Mutations in a nanobody designed against 2-amino-1-hydroxyethylphosphonate dioxygenase

The target is 2-amino-1-hydroxyethylphosphonate dioxygenase (glycine-forming).

Target sequence: MALTVEEIHGLYREHGHVAYSGEPVTQLEHALQSGLLAEAAGAHEALVAAAFLHDLGHLLNRQGETPSARGIDDLHQYYVLPFLRPLFSDAVLEPIRLHVDAKRCLCRTDAGYFESLSPDSVRSLALQGGIFSEEEMTAFLQRPFAVDALRLRRWDDTAKEEGKVTPDLAHYMAIVARQVRAA

Starting nanobody sequence: EVQLVESGGGLVQPGGSLTLSCAASGFTFSEDLMAWYRQAPGKKRELVAGIFPEGIPFYMDSVKGRFTISRDNAKNSVYLQMNSLRAEDTAVYYCARLASQTSFGGKPYDSWGQGTLVTVSS

Co-folded model of the target and the binder:
Amino acid sequence: MALTVEEIHGLYREHGHVAYSGEPVTQLEHALQSGLLAEAAGAHEALVAAAFLHDLGHLLNRQGETPSARGIDDLHQYYVLPFLRPLFSDAVLEPIRLHVDAKRCLCRTDAGYFESLSPDSVRSLALQGGIFSEEEMTAFLQRPFAVDALRLRRWDDTAKEEGKVTPDLAHYMAIVARQVRAA
Amino acid sequence: EVQLVESGGGLVQPGGSLTLSCAASGFTFSEDLMAWYRQAPGKKRELVAGIFPEGIPFYMDSVKGRFTISRDNAKNSVYLQMNSLRAEDTAVYYCARLASQTSFGGKPYDSWGQGTLVTVSS
Repeated sequence: MALTVEEIHGLYREHGHVAYSGEPVTQLEHALQSGLLAEAAGAHEALVAAAFLHDLGHLLNRQGETPSARGIDDLHQYYVLPFLRPLFSDAVLEPIRLHVDAKRCLCRTDAGYFESLSPDSVRSLALQGGIFSEEEMTAFLQRPFAVDALRLRRWDDTAKEEGKVTPDLAHYMAIVARQVRAA
Repeated sequence: EVQLVESGGGLVQPGGSLTLSCAASGFTFSEDLMAWYRQAPGKKRELVAGIFPEGIPFYMDSVKGRFTISRDNAKNSVYLQMNSLRAEDTAVYYCARLASQTSFGGKPYDSWGQGTLVTVSS
């Protein structure tokens, strides 16, 4: 059930061309842009790896044939974690797991964030349970890696610029390889 | 060692103002979400306001429009400007750090100051 770094690299090479859920970029382009945003923000390499890998579940799930632009896309954390858990620590995995709830949190904490959401993101927000209440927000902020997930979520929402120049796949796969847990 | 030291509390009349300060040391301040919490006697500690590393603030509904949180990354300090104070704002106010866990290798991230008392009373 576990993936290797080589298999992750192959998934992006062979399947990364799939359209990213109603946006003008591919899954690979979204991953590259997410990694770039994290790197440019000066994030530690574990969080850069998390940003790059966070949508890998779309490639594993094979739902790209019919765009599920309606809210199913935000279930990708459920598809990816079983395959990544043997390789990476919580510093990579927890930001990925929490970043869907991070959207609900950011909608509460930042009124401008909600207003900036794409129609697809508004639909997925509703399916995920909507904007956090104050109680849900305060509980979320108590979780380990919540701040990392909030940062990742902002990059995720930004990483859909058509034609953006980024480092290549090999660059981020080298960062990913450095995050593999020591045996 | 992480240290958070609150100051600026005191006795103030309803409608008055206070500025709370929090001096931070022992960590990379600019990467963390900083927050103010408060605890009234017999009540649970509650979030009041927070400010992201990028400087974006957020507030609980009970203080929105009256309180302003800010940070000065050069001085490793967080401030809470409290205006139009009410009796229900009486509490011990705590500065808190909600750290990026990636920056600390997954170590526990919550740190709290010792608190500063604010009393709003005629």

All structures and outcomes described here are computed predictions, and none has been tested by experiment.

Trial 1. The starting binder receives Phe52Asn in CDR2 and Leu98Gly in CDR3. Phe52 rests against target Leu106 and Leu150, while Leu98 grazes target Leu141 and Val147. As a result of these mutations, much predicted affinity is lost. The variant has no reliable binding pose. Both changes remove hydrophobic surface facing nonpolar target residues, and either could be responsible.

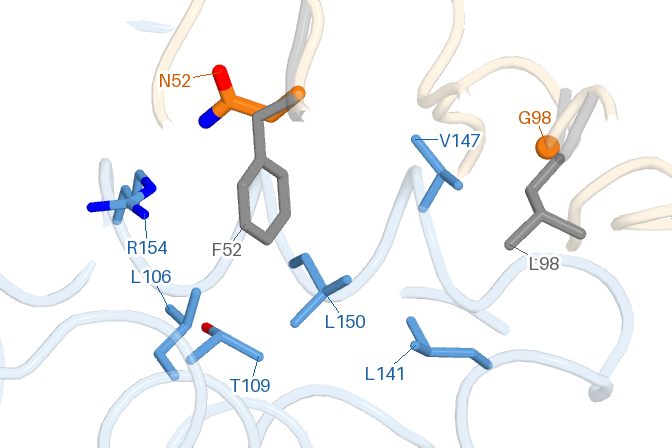
Phe52Asn and Leu98Gly, with old side chains in gray, new ones in orange, and target residues, including Leu106, Leu141, Val147 and Leu150, in blue. The close-ups each come from a single predicted structure, whose polar contacts are dashed; only those that persist from model to model count as bonds in the text.

Trial 2. Phe52Asn is now paired with Ile56Ala, which shortens a CDR2 side chain lying against target Asp110. Modelled against the target, this variant shows a large loss in affinity relative to the starting design. It cannot be placed with confidence. The shared mutation suggests that polar asparagine suits the target's leucines poorly, although it is never tested alone.

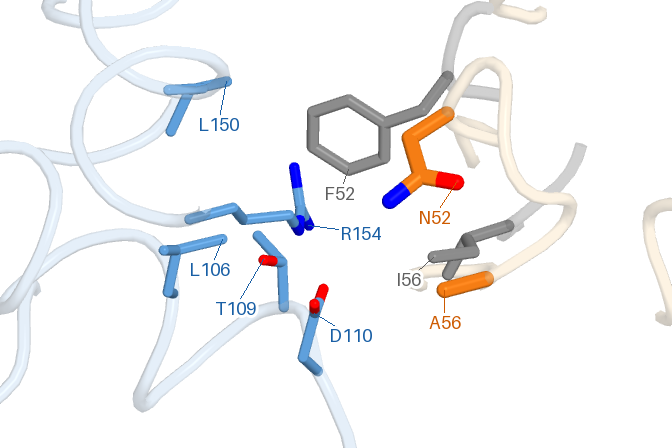
Phe52Asn and Ile56Ala beside target Leu106, Asp110 and Leu150.

Trial 3. The mutations are Asp32Ser in CDR1 and Leu98Ile. Asp32 has no stable target contact, and Leu98 only just reaches target Leu141 and Val147. This form is predicted to perform far worse than the starting design, which remains the current lead. No dependable pose emerges, and the sparse original contacts do not explain the loss.

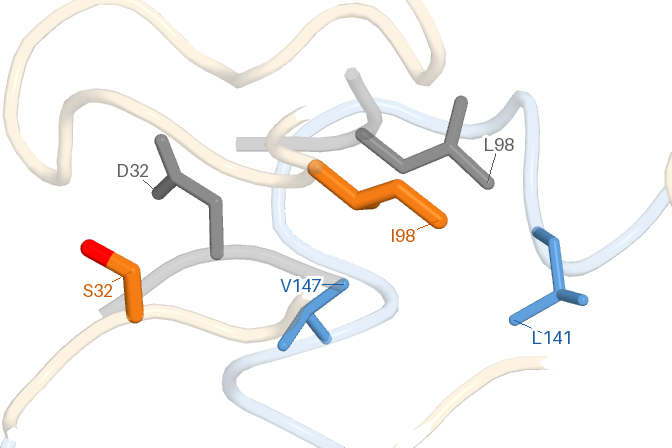
Leu98Ile and Asp32Ser, shown with target Leu141 and Val147.

Trial 4. Ala99Thr and Tyr109Phe alter CDR3 residues that lightly touch target Val147 and Gln142, respectively. Relative to the current lead, the pair is predicted to be detrimental to binding. Thr99 keeps its marginal contact, whereas Phe109 has no lasting one. The missing hydroxyl or the branched threonine may disturb the loop, but such faint contacts give little evidence.

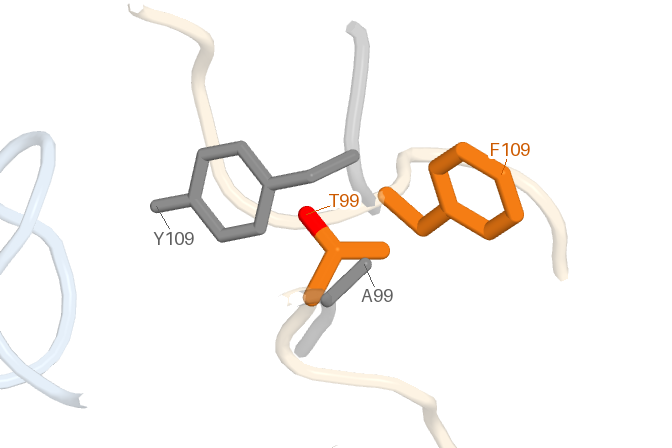
Tyr109Phe and Ala99Thr, with no target residue near enough to draw.

Trial 5. Phe58Leu in CDR2 is combined with Gln101Gly in CDR3. Phe58 lies against target Thr109, Met137 and Leu141, and Gln101 against target Pro144 and Phe145. The pair improves predicted affinity, and the variant becomes the current lead. The pose shifts: Leu58 keeps only the Thr109 contact, and the Gly101 backbone hydrogen-bonds to target Asp148. Binder Phe52 and Ile56 reach target Arg151 and Arg154, respectively, and binder Tyr59 forms a backbone hydrogen bond with Thr109. Target Glu134 loses its packing with binder Met60 and its backbone bond with binder Asp61. The smaller side chains may let both loops settle more favorably, though neither mutation can be credited alone.

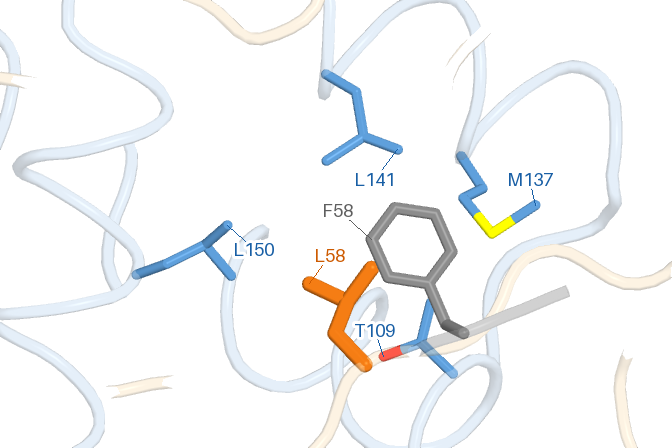
Phe58Leu among target Thr109, Met137, Leu141 and Leu150.

Trial 6. Gly101Gln restores the original residue where the binder's backbone bonds to target Asp148, and Lys107Asp reverses a CDR3 charge with no stable target contact. As a result, predicted affinity falls sharply. Gln101 retains the bond and meets target Phe145, but binder Leu98 loses target Val147, and binder Ser103 loses its bond to target Gln142 and its packing against Arg143. Either the added bulk or the reversed charge may rearrange CDR3.

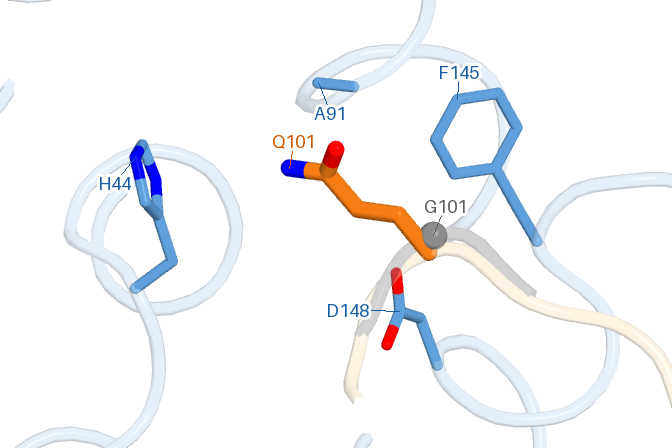
Gly101Gln near target His44, Ala91, Phe145 and Asp148.

Trial 7. Ser100Lys and Phe104Met both fall in CDR3. Ser100 hydrogen-bonds to target Asp148, while Phe104 sits against target Leu141, Val147 and Leu150 and shares a backbone hydrogen bond with Leu141. The variant shows a large loss in computed affinity compared with the current lead. Its placement is uncertain. Lysine may be too long to replace the serine, and flexible methionine may cover the hydrophobic patch less well than a ring.

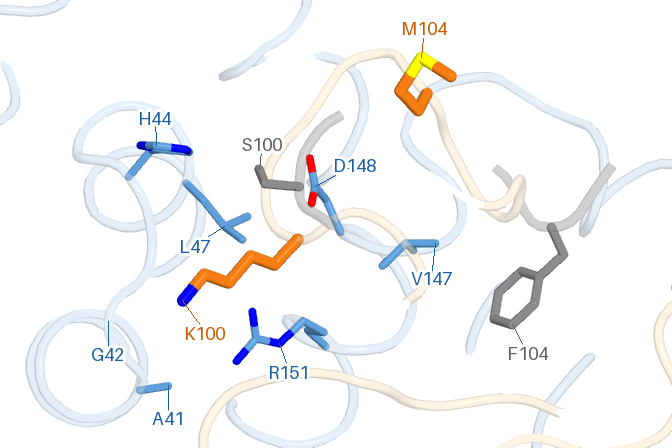
Phe104Met and Ser100Lys with target His44, Val147, Asp148 and Arg151.

Trial 8. Ser100Arg and Gly101Glu put charges at two binder positions that hydrogen-bond to target Asp148. Against the target, this form is predicted to perform far worse than the current lead. Arg100 forms a salt bridge with Asp148 and touches target His44, and Glu101 meets target Phe145. Further contacts appear, including a salt bridge from binder Glu54 to target Arg151. However, position 101 loses its backbone bond, and binder Thr102 loses those to target Ala146 and Val147. The gains apparently cannot offset the disrupted backbone pairing.

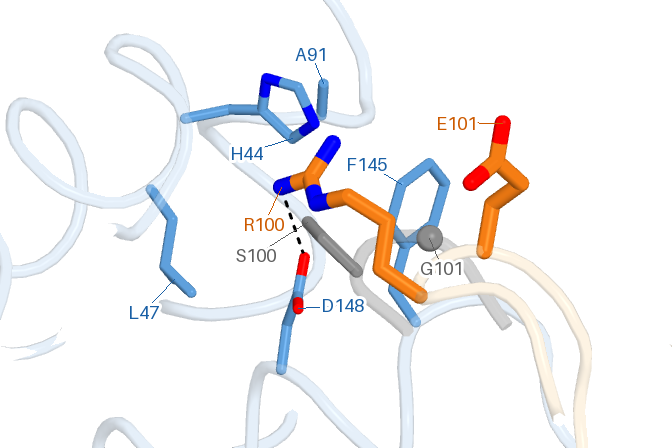
Ser100Arg and Gly101Glu beside target His44, Phe145 and Asp148.

Trial 9. Tyr59Gln changes the CDR2 residue whose backbone pairs with target Thr109, and Ser100Phe removes the hydroxyl facing target Asp148. Relative to the current lead, the combination is expected to be detrimental to binding. Phe100 contacts target His44, Ala46, Leu47, Ala91, Phe145 and Asp148, yet binder Thr102 again loses its bonds to target Ala146 and Val147, and Gln59 only grazes Thr109. Together with trial 8, this suggests that bulk at position 100 displaces the neighboring backbone.

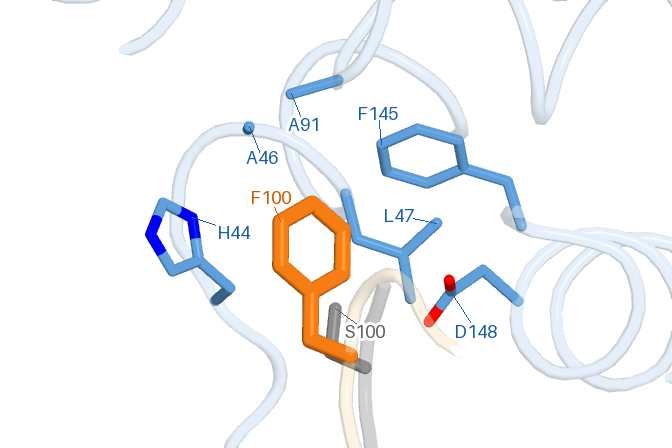
Ser100Phe among target His44, Ala46, Leu47, Ala91, Phe145 and Asp148.

Trial 10. Glu54Lys in CDR2 accompanies Gly101Ile. Glu54 forms a salt bridge with target Arg154, and the Gly101 backbone bonds to target Asp148. The pair greatly weakens predicted affinity. No reliable complex is obtained. Lysine would plausibly repel Arg154, and branched isoleucine may prevent a loop shape that glycine allows.

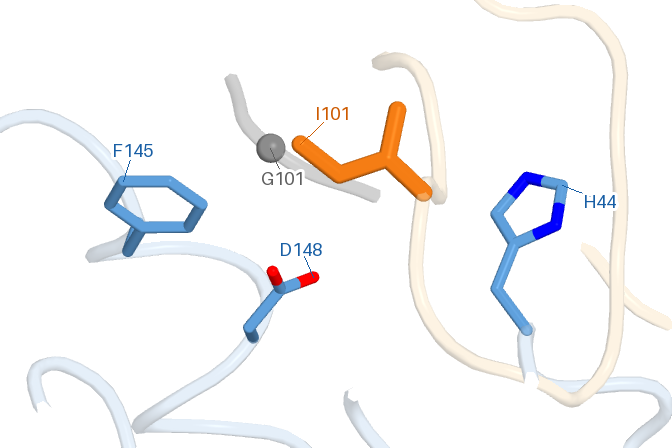
Gly101Ile near target His44, Phe145 and Asp148.

Trial 11. Gly105Ala and Pro108Tyr lie farther along CDR3. Gly105 brushes target Leu141 and Gln142, and Pro108 makes no persistent contact. As a result of these mutations, predicted affinity is gained, and both are carried forward. Ala105 keeps the same light contacts, and Tyr108 just reaches target Pro144. The contacts hardly explain the gain, which might instead reflect the loop's conformational preferences.

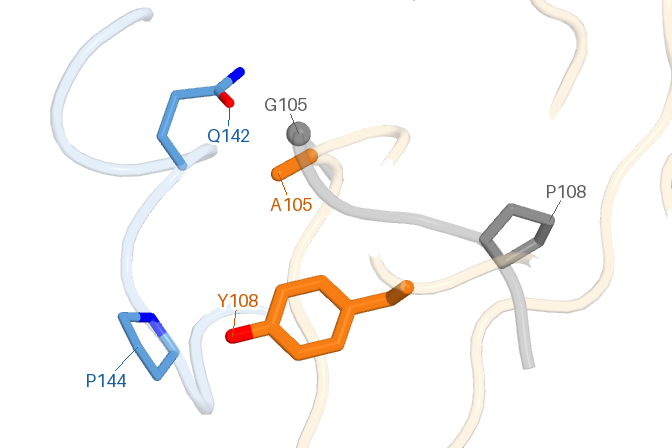
Gly105Ala and Pro108Tyr beside target Gln142 and Pro144.

Trial 12. Phe52Ala removes a ring that now contacts target Leu106, Leu150, Arg151 and Arg154, while Ile56Glu adds a charge at a position touching Arg154. Compared with the current lead, the variant shows essentially no change in computed affinity and is not retained. Ala52 has no stable contact, and Glu56 still rests on Arg154. Binder Pro53 now meets Arg151, and binder Glu54 gains a salt bridge to that arginine and a hydrogen bond to target Trp155. These interactions may compensate for the missing ring.

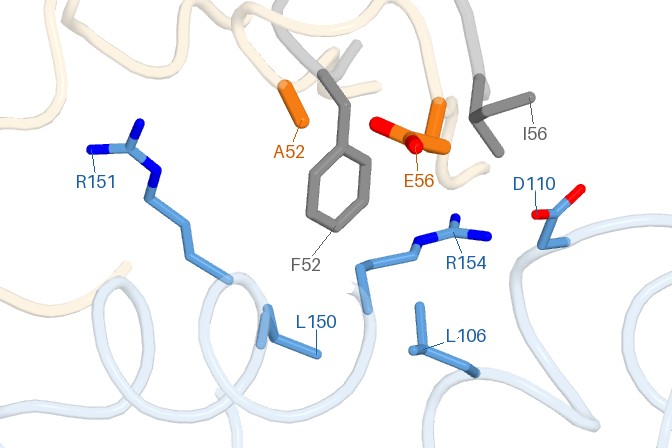
Phe52Ala and Ile56Glu with target Leu106, Leu150, Arg151 and Arg154.

Trial 13. Ile56Val trims the side chain against target Arg154, and Tyr59Asp replaces the residue paired with the backbone of target Thr109. This form is predicted to perform on a par with the current lead, which is kept. Val56 preserves the Arg154 contact, Asp59 only brushes Thr109, and binder Phe52 loses target Arg151. This part of the interface appears to tolerate small losses of contact.

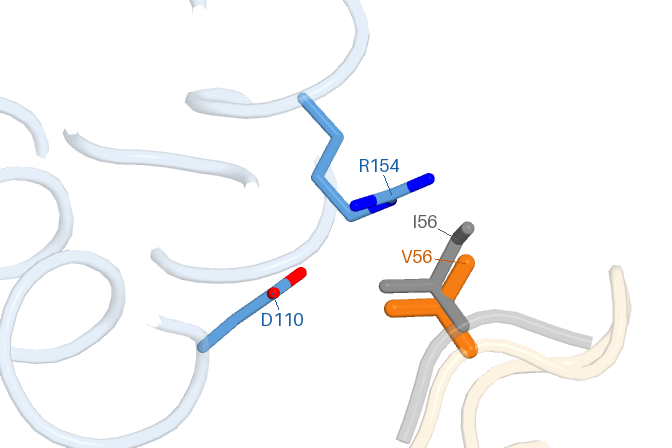
Ile56Val beside target Asp110 and Arg154.

Trial 14. Glu31Arg in CDR1 is paired with Ser103Gly in CDR3. Glu31 makes a backbone hydrogen bond to target Arg151. Ser103 lies against target Gln142 and Arg143 and bonds to the Gln142 backbone. The pair is predicted to be beneficial for binding, and the variant becomes the current lead. Arg31 keeps the backbone bond and adds packing against target Ala41 and Gly42, while Gly103 bonds backbone to backbone with Arg143. Binder Pro57 and Phe104 gain contacts with target Asp110 and Ala146, respectively, and binder Tyr108 bonds to the Gln142 backbone. Glycine may permit closer backbone pairing while arginine widens the interface, but their contributions cannot be separated.

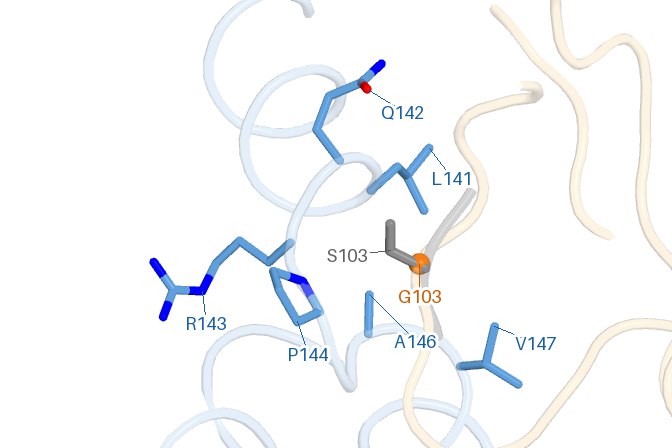
Ser103Gly alongside target Leu141, Gln142, Arg143 and Pro144.

Trial 15. The mutations are Thr102Lys and Phe104Asp. The Thr102 backbone pairs with those of target Phe145, Ala146 and Val147. Phe104 bonds to the backbone of target Leu141 and covers that residue, Ala146, Val147 and Leu150. The pair severely weakens predicted affinity. The variant has no trustworthy pose. Burying aspartate in a hydrophobic patch is probably costly, and lysine may also unsettle the paired backbone.

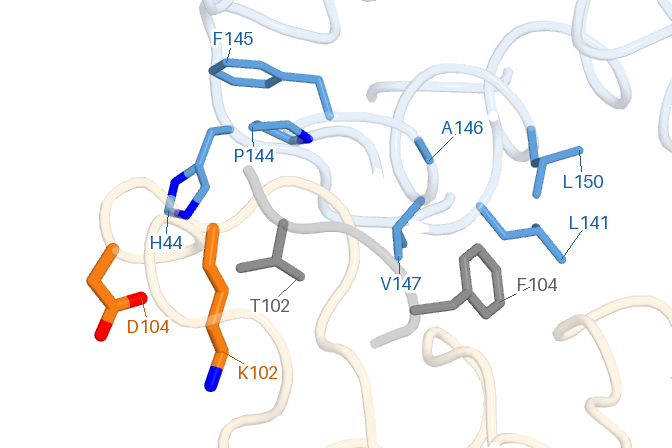
Thr102Lys and Phe104Asp with target Leu141, Phe145, Ala146, Val147 and Leu150.

Trial 16. Arg31Lys alters the residue that touches target Ala41 and Gly42 and bonds to Arg151, while Gly103Leu adds a side chain where the binder pairs with target Arg143. As a result, much of the predicted affinity is lost. The binding pose is unresolved. Leucine may crowd the closely paired backbones, although an effect of the more conservative lysine cannot be excluded.

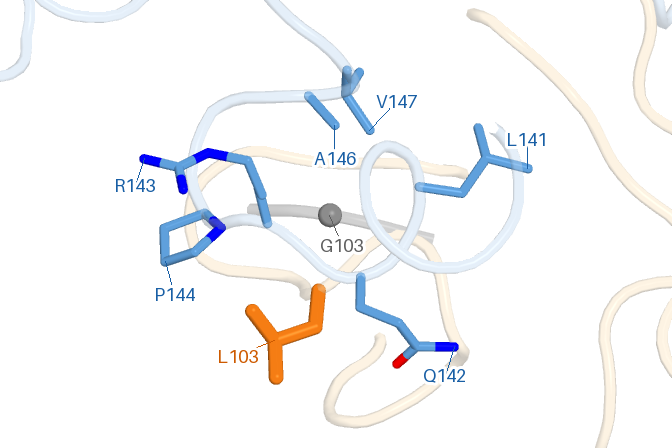
Gly103Leu alongside target Gln142, Arg143, Pro144 and Ala146.

The best design overall is that of trial 14, which is predicted to bind far better than the start. It carries Glu31Arg, Phe58Leu, Gln101Gly, Ser103Gly, Gly105Ala and Pro108Tyr.

Final nanobody sequence: EVQLVESGGGLVQPGGSLTLSCAASGFTFSRDLMAWYRQAPGKKRELVAGIFPEGIPLYMDSVKGRFTISRDNAKNSVYLQMNSLRAEDTAVYYCARLASGTGFAGKYYDSWGQGTLVTVSS

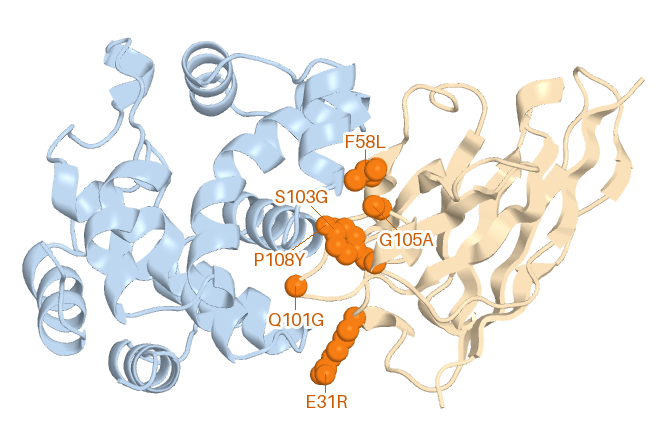
The whole final complex, with the target in pale blue, the binder in pale orange, and side chains that differ from the start as orange spheres.

The predictions favor a binder whose CDR3 backbone runs closely along target residues 141 to 148. On the binder, this means a small hydrogen-bonding serine at 100 facing target Asp148, glycines at 101 and 103, undisturbed backbone pairing at Thr102, and a hydrophobic ring at 104 over target Leu141, Ala146, Val147 and Leu150. Binder Leu98 supports this patch, and Arg31, Leu58, Ala105 and Tyr108 belong to the favored combinations. Because all mutations come in pairs, these individual preferences are inferences.

CDR2 and the adjoining framework supply a second surface. Binder Phe52 covers target Leu106 and Leu150, binder Met60 meets target Met137 and Leu141, and binder Glu54 and Asp61 form salt bridges with target Arg154 and Arg108, respectively. CDR2 appears more tolerant, accepting Ala52 with Glu56, or Val56 with Asp59.

The predictions disfavor binders with bulky side chains at 100, 101 or 103, replacements of Leu98 or Phe104, asparagine at 52, or a positive charge at 54. Above all, they favor preserving the backbone hydrogen bonds of CDR3 over adding side-chain contacts at their expense.